# Mutational analysis of a minibinder against a Campylobacter beta-lactamase

Target beta-lactamase sequence: MKKILVLATALFALNAMANENLDKANELYAKKNFNEAYLAFNKACGEGEKKACTMNAIMLFNGDGVAKDRAQAEKIFTKMCDENEGMACEKLGEMTAYGLIKDKDDNEAKSEEKAKALFKKACDNGYKPACDFVTK

Starting minibinder sequence (63 residues): MTEEQKAVEELIKDDDFVDRMNNKEIQDRYMYVLLAIFYSYKDISEKIRSKIRKARKKYVKKL

The predicted pose of the binder on its target:
């Protein structure tokens, strides 16, 4: 009983710390303090906050405080979307819709279908802005 | 044709609107709206879809 309660308290404290780090990183990003935001997102990502991993990928995609690296951003978006991080699915959907990523054999219509599915996955996984791309 | 479809046609008539604004945030918002229309409306015409694809291709060249 005591051992389980101590573990539950520790897990709660770790989750609270991860959320606080994400909040700090988001605050730095909003202030356009990109170098520090990237480092803060990277720390939160290493602690298991998937949204922070996705934010790092967004920063790599744009070149916000880091050298632009869209290939690495794609890898991170793919991994995080496979892990049901909704914002990553939305970003992957945008890249697919724009033709920035594409399977070798896909035509334009196939890429549009894949993007549609990614937007629905993003919406279903709590990224509400992606719901604007979902057929009602 | 719905009022929404008429509004879409007006938005996509001006391919140069995105270029003329010379403001990345406005250009990004315009494309967000066009993509939302493309993916969320089930009954838009292929004429409108084709114009949105054309606008998308112009926008991607700036990325």

The site was a largely helical surface of the target, where Ala97, Tyr98, Phe119 and Phe133 offered nonpolar packing and Glu108, Glu112 and Asp132 supplied negative charge. The binder engaged it mainly through helices 3 and 4. All structures and effects described here were computed, and none was confirmed by experiment. Each mutant was built on and compared with the baseline, meaning the best design up to that point.

## Helix 3 and the target surface around Phe133

S40G removed a helix 3 side chain that rested against target Phe133. Predicted binding was greatly reduced, and the binder could not be placed reliably. Losing so small a contact did not readily explain the size of the effect.

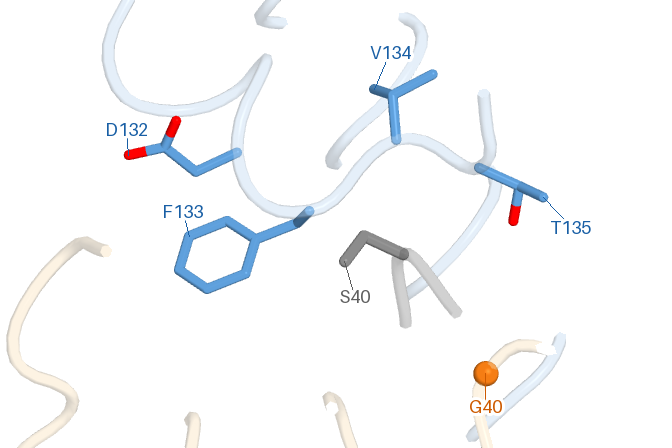
S40G overlaid on the baseline pose, with the old side chain in gray, the new residue in orange and target Asp132, Phe133, Val134 and Thr135 in blue. Dashes in these pictures mark polar contacts in a single prediction; the text goes by what most predictions agree on, which may be fewer bonds.

A36N replaced an alanine that lay against target Asp132 and Phe133. The mutation was predicted to destabilize the complex severely. No dependable binding mode emerged, possibly because a space suited to a methyl group could not accept a larger, polar amide.

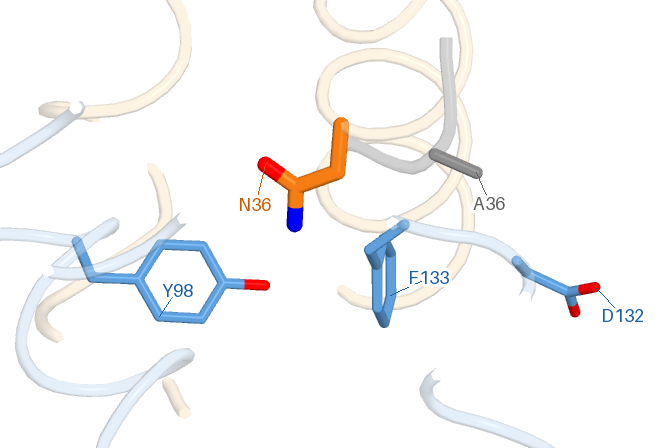
A36N overlaid on the baseline pose, near target Tyr98, Asp132 and Phe133.

Y32R exchanged a tyrosine that contacted target Asp132 and Phe133 and hydrogen-bonded to Asp132 and the Pro129 backbone. It was expected to enhance affinity, and the mutant became the baseline. Arg32 kept the Pro129 and Phe133 contacts and formed salt bridges with target Glu90 and Glu94, while binder Arg53 gained one with target Glu108. A long, cationic side chain probably suited this position because it could pair with glutamates that tyrosine had left unused.

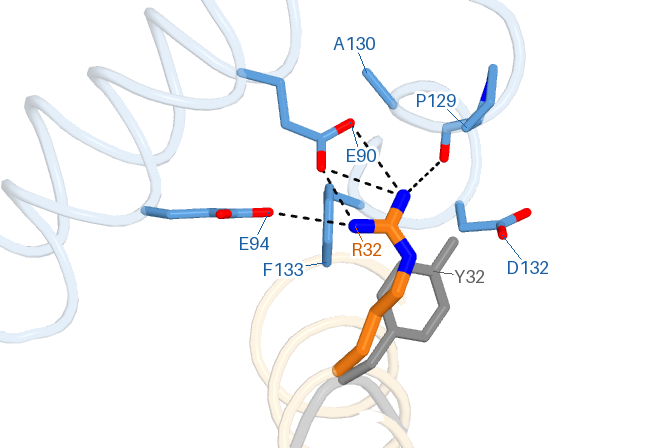
Y32R with target Glu90, Glu94, Pro129, Asp132 and Phe133.

F38Y/S40H altered Phe38, which touched target Glu112, and Ser40, which now touched target Phe133 and Lys136 and shared a backbone hydrogen bond with the latter. Predicted binding was essentially unchanged, and neither mutation was kept. Tyr38 hydrogen-bonded to target Glu112 and His40 to the target Val134 backbone. These gains may have been offset in helix 4, where Arg53 lost its salt bridges to target Glu108 and Glu112, and Arg56 its bridge to Glu112.

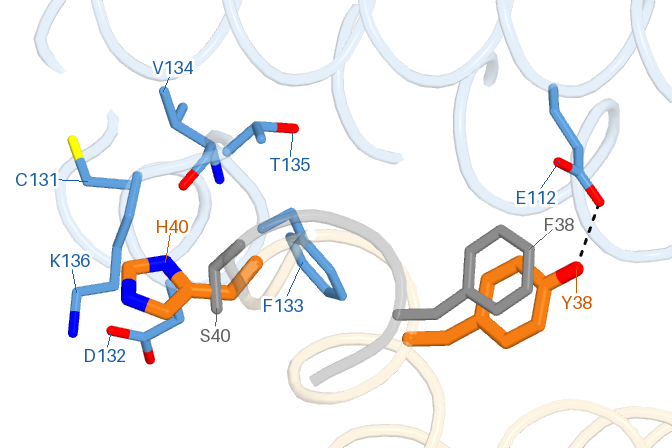
F38Y/S40H with target Glu112, Phe133, Val134 and Lys136.

S40W put tryptophan in place of the same serine beside target Phe133 and Lys136. This was predicted to be very harmful. The binder's position became uncertain, suggesting that the indole was too bulky for a site that had accommodated histidine.

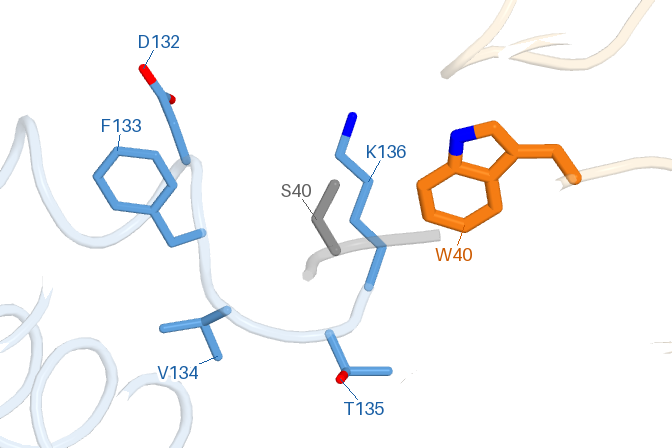
S40W overlaid on the baseline pose, beside target residues Asp132 to Lys136.

F38R introduced a positive charge where Phe38 leaned on target Glu112. Predicted binding was reduced. Arg38 paired with Glu112, but binder Arg53 lost its bridge to that residue, Arg56 its bridge to target Glu108, and Ser40 its contact with target Phe133. The added arginine appeared to compete for an acidic patch that already had partners.

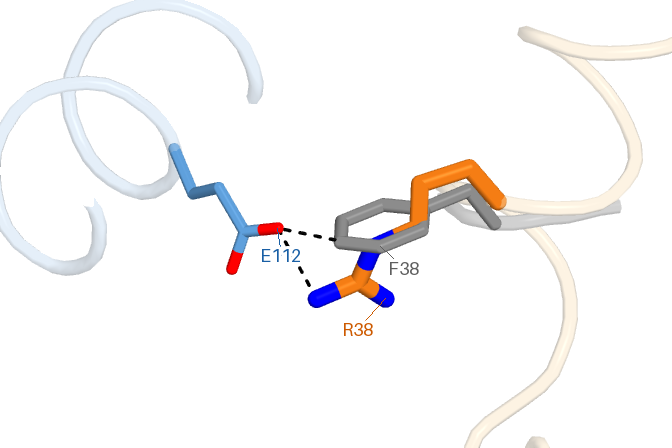
F38R beside target Glu112.

R32H shortened the side chain that bridged to target Glu90 and Glu94 and bonded to the Pro129 backbone. The change was expected to reduce affinity. His32 touched target Pro129 and Phe133 and hydrogen-bonded to Asp132, but both bridges disappeared, as did one between binder Lys57 and target Glu108. Histidine was presumably too short and too weakly charged to stand in for arginine.

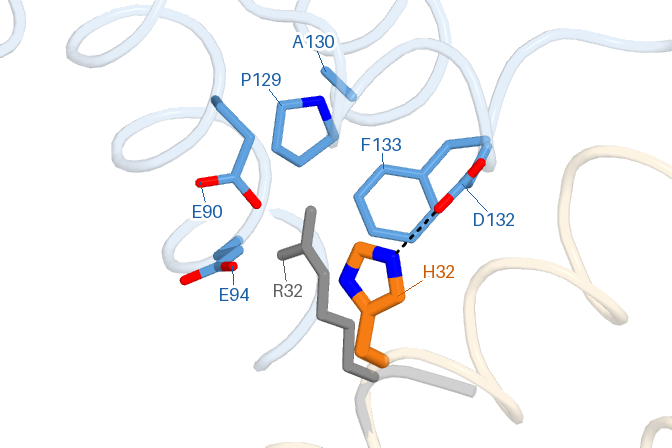
R32H with target Glu90, Glu94, Pro129, Asp132 and Phe133.

## Binder residues around target Ala97 and Tyr98

R56P replaced a helix 4 arginine that lay against target Tyr98, hydrogen-bonded to the Ala97 backbone and paired with Glu108 and Glu112. It was predicted to destabilize the complex greatly, and no reliable arrangement of the two chains was obtained. Proline lacks the amide hydrogen needed within a helix and probably distorted this one.

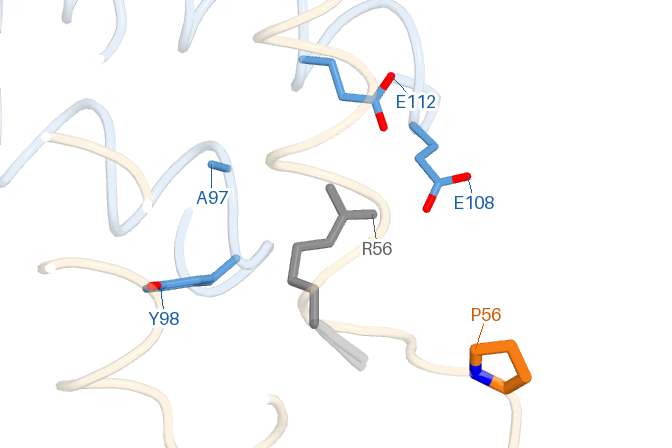
R56P overlaid on the baseline pose, with target Ala97, Tyr98, Glu108 and Glu112.

L63V changed the binder's last residue, which only grazed target Arg70, Tyr98 and Leu100. The mutation was predicted to be harmful. Val63 settled against target Phe61, and the contacts offered no clear reason for the decline.

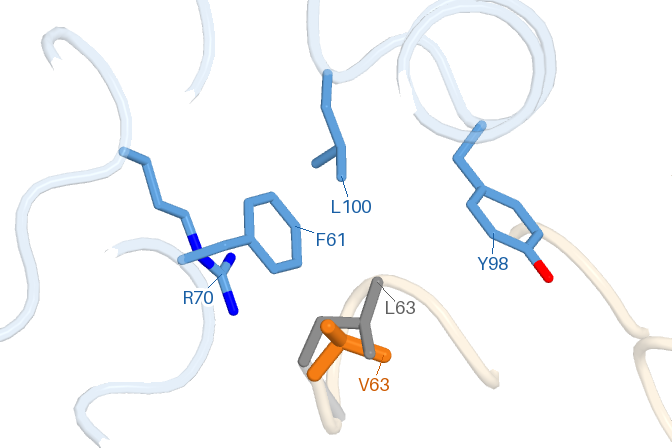
L63V with target Phe61, Arg70, Tyr98 and Leu100.

Y39W/S40M enlarged two neighbors: Tyr39, nestled among target Ala97, Glu112, Ala115, Lys116, Phe119 and Phe133, and Ser40, beside Phe133 and Lys136. Predicted binding was sharply reduced, and the binder found no convincing position. Crowding was a plausible cause, although this mutant could not separate the two mutations.

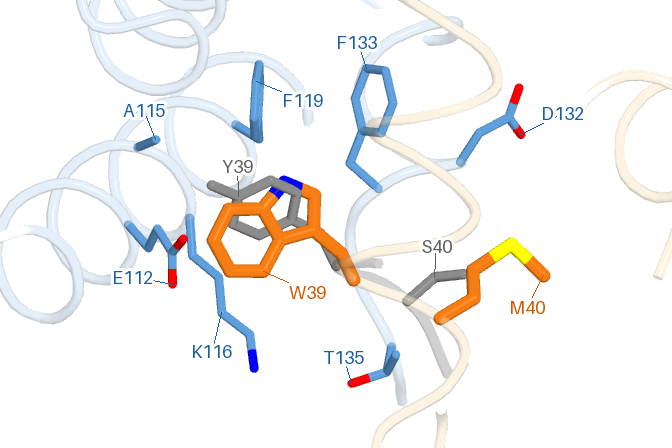
Y39W/S40M with target Glu112, Ala115, Lys116, Phe119 and Phe133.

R56F substituted an aromatic ring for the arginine that engaged target Ala97, Tyr98, Glu108 and Glu112. Predicted binding was improved, and the mutation joined Y32R in the baseline. Phe56 retained only the packing against Tyr98. Elsewhere, binder Ser40 gained a hydrogen bond to the target Asp132 backbone, Arg53 packed against target Glu108, and the Leu63 backbone bonded to target Arg70. Arg32 lost its bond to target Pro129, and Ala36 its contact with Asp132. The polar contacts of Arg56 thus seemed dispensable, perhaps because a phenyl ring covered Tyr98 without the cost of stripping water from a charge.

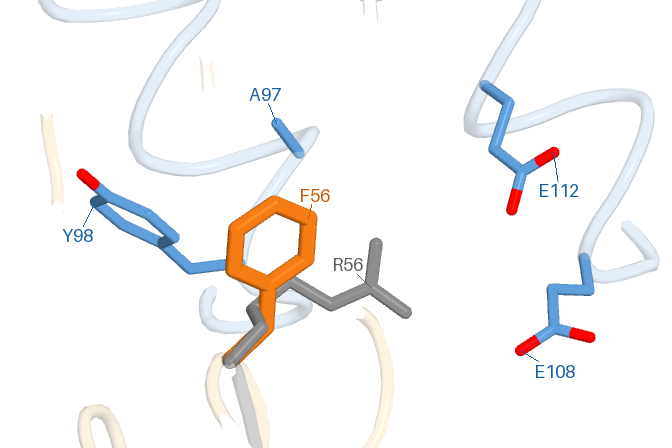
R56F with target Ala97, Tyr98, Glu108 and Glu112.

F56W enlarged the ring that lay against target Tyr98. This was expected to reduce affinity. Trp56 reached both Ala97 and Tyr98, binder Tyr39 gained a backbone hydrogen bond with target Thr135, and Leu63 touched target Leu100. These added contacts did not explain the loss, though the indole may have fitted less comfortably.

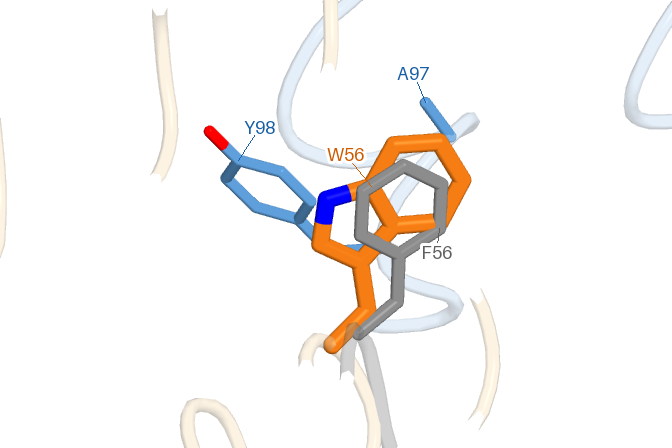
F56W with target Ala97 and Tyr98.

## Helix 3 and the target surface around Glu94 and Phe119

L35K placed a charge where leucine had packed against target Tyr98 and Phe133. The mutation was predicted to be very harmful. Lys35 touched target Phe119 and Phe133 and took over the salt bridges to Glu90 and Glu94, while binder Arg32 turned to Asp132 and the Pro129 backbone. Neither position 35 nor binder Met31 still packed on Tyr98. The lysine apparently sacrificed nonpolar contact for ion pairs that the binder already had.

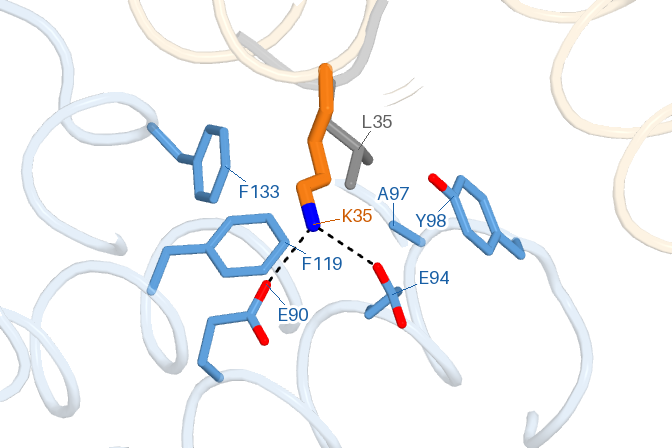
L35K with target Glu90, Glu94, Tyr98, Phe119 and Phe133.

L35K/S40G combined that lysine with removal of the serine that touched target Phe133 and bonded to the Asp132 backbone. Predicted binding was reduced, though less than with L35K alone. Lys35 again displaced Arg32 from target Glu90 and Glu94. Gly40 only brushed the target, but binder Tyr39 gained a backbone hydrogen bond with target Thr135. In this background glycine seemed to soften the penalty, perhaps by letting the two backbones approach.

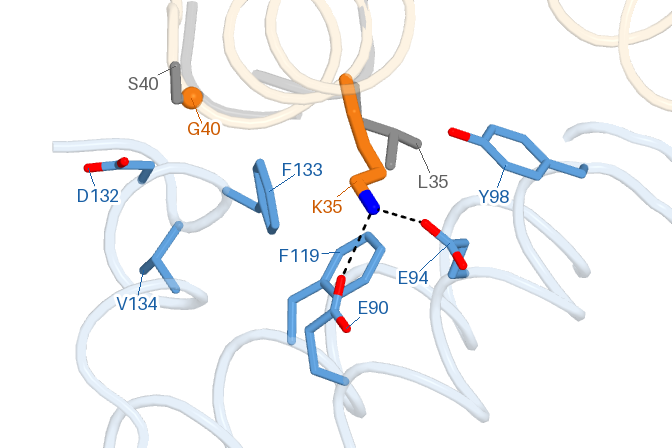
L35K/S40G with target Glu90, Glu94, Tyr98, Asp132 and Phe133.

L35S exchanged the leucine against target Tyr98 and Phe133 for a small polar residue. It was predicted to destabilize the complex greatly. Ser35 hydrogen-bonded to Tyr98 and still touched Phe133, while binder Leu63 lost its bond to target Arg70. A hydroxyl group probably could not make up for leucine's nonpolar bulk.

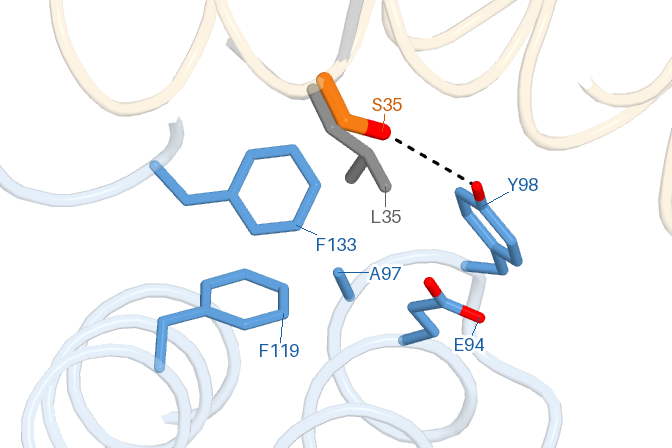
L35S with target Glu94, Ala97, Tyr98, Phe119 and Phe133.

R32Y/A36E restored tyrosine where arginine paired with target Glu90 and Glu94, and replaced the alanine against Phe133 with glutamate. The pair was expected to reduce affinity severely, and no trustworthy pose resulted. Removing the arginine's charge and placing a larger, acidic residue near target Asp132 may both have contributed.

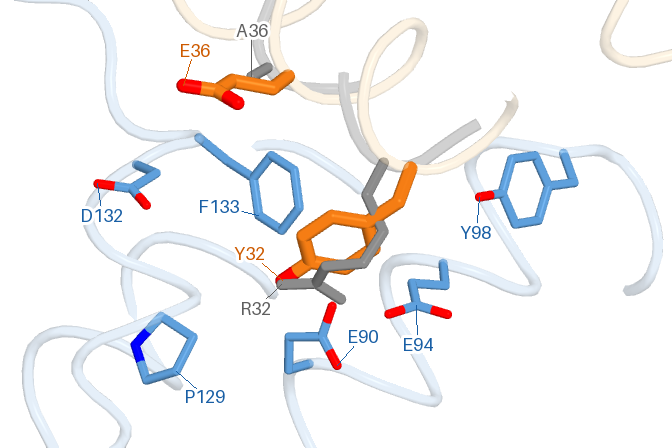
R32Y/A36E with target Glu90, Glu94, Asp132 and Phe133.

Y39W, this time alone, replaced the tyrosine surrounded by target Ala97, Glu112, Ala115, Lys116, Phe119 and Phe133. Predicted binding was greatly reduced. Trp39 kept these neighbors and added a hydrogen bond to the Glu112 backbone, but binder Ser40 lost its contacts with target Asp132 and Phe133. The larger ring may have pushed this end of helix 3 out of place.

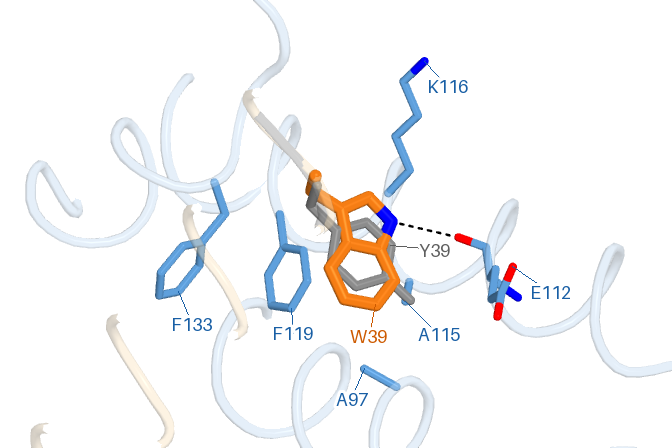
Y39W with target Ala97, Glu112, Ala115, Lys116, Phe119 and Phe133.

Q27L/S40G changed a helix 3 glutamine with no lasting target contact, together with the serine that engaged target Asp132 and Phe133. The combination was predicted to stabilize the complex greatly and became the baseline. Leu27 likewise made no consistent contact, and Gly40 only skimmed target Asp132 to Lys136. Binder Tyr39 gained a backbone hydrogen bond with target Thr135, while Arg32 came close to the like-charged target Lys91. Leucine may have favored the helix and glycine a closer approach, but neither could be credited alone, particularly as S40G had been predicted to be very harmful in the starting design.

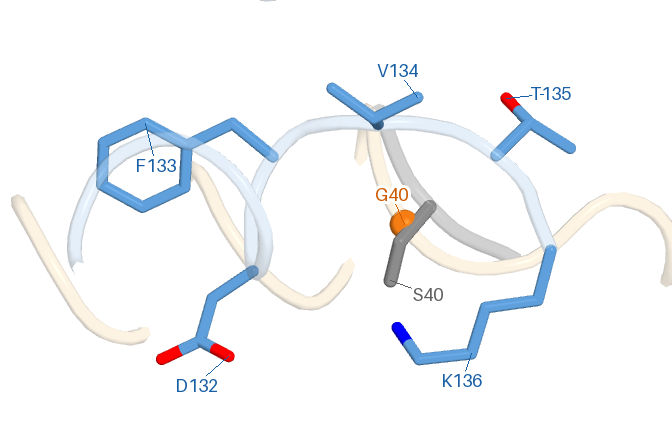
S40G with target Asp132, Phe133, Val134, Thr135 and Lys136.

## The interface as a whole

The best design was Q27L/Y32R/S40G/R56F. Its predicted binding was greatly improved over the start, and its interface was modelled with confidence.

Final minibinder sequence: MTEEQKAVEELIKDDDFVDRMNNKEILDRYMRVLLAIFYGYKDISEKIRSKIRKAFKKYVKKL

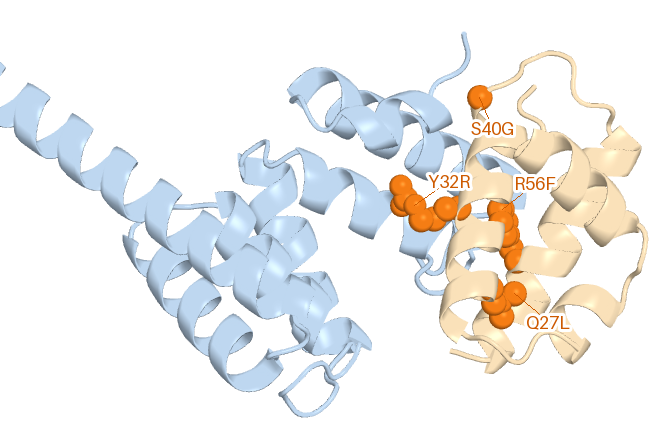
The final complex, with the target in pale blue, the binder in pale orange and the side chains that differ from the start as orange spheres.

The predictions favored a closely fitted, largely nonpolar face on helix 3: leucine at position 35 against target Tyr98, Phe119 and Phe133, a small alanine at 36 beside Asp132 and Phe133, and tyrosine at 39 among Ala97, Ala115, Lys116, Phe119 and Phe133. On helix 4, phenylalanine was preferred at 56, where it covered target Tyr98 along with binder Tyr59 and Val60. Positive charges flanked this core, with arginine at 32 reaching target Glu90 and Glu94, and binder Arg53 and Lys57 serving the acidic patch of target Glu108 and Glu112. Position 40 depended on its background, and glycine there belonged to an improved design only alongside Leu27.

The predictions disfavored lysine or serine at 35, larger polar residues at 36, tryptophan at 39, 40 or 56, proline at 56 and valine at 63. They also argued against extra cations at 35 or 38, which appeared to compete for target glutamates that were already paired.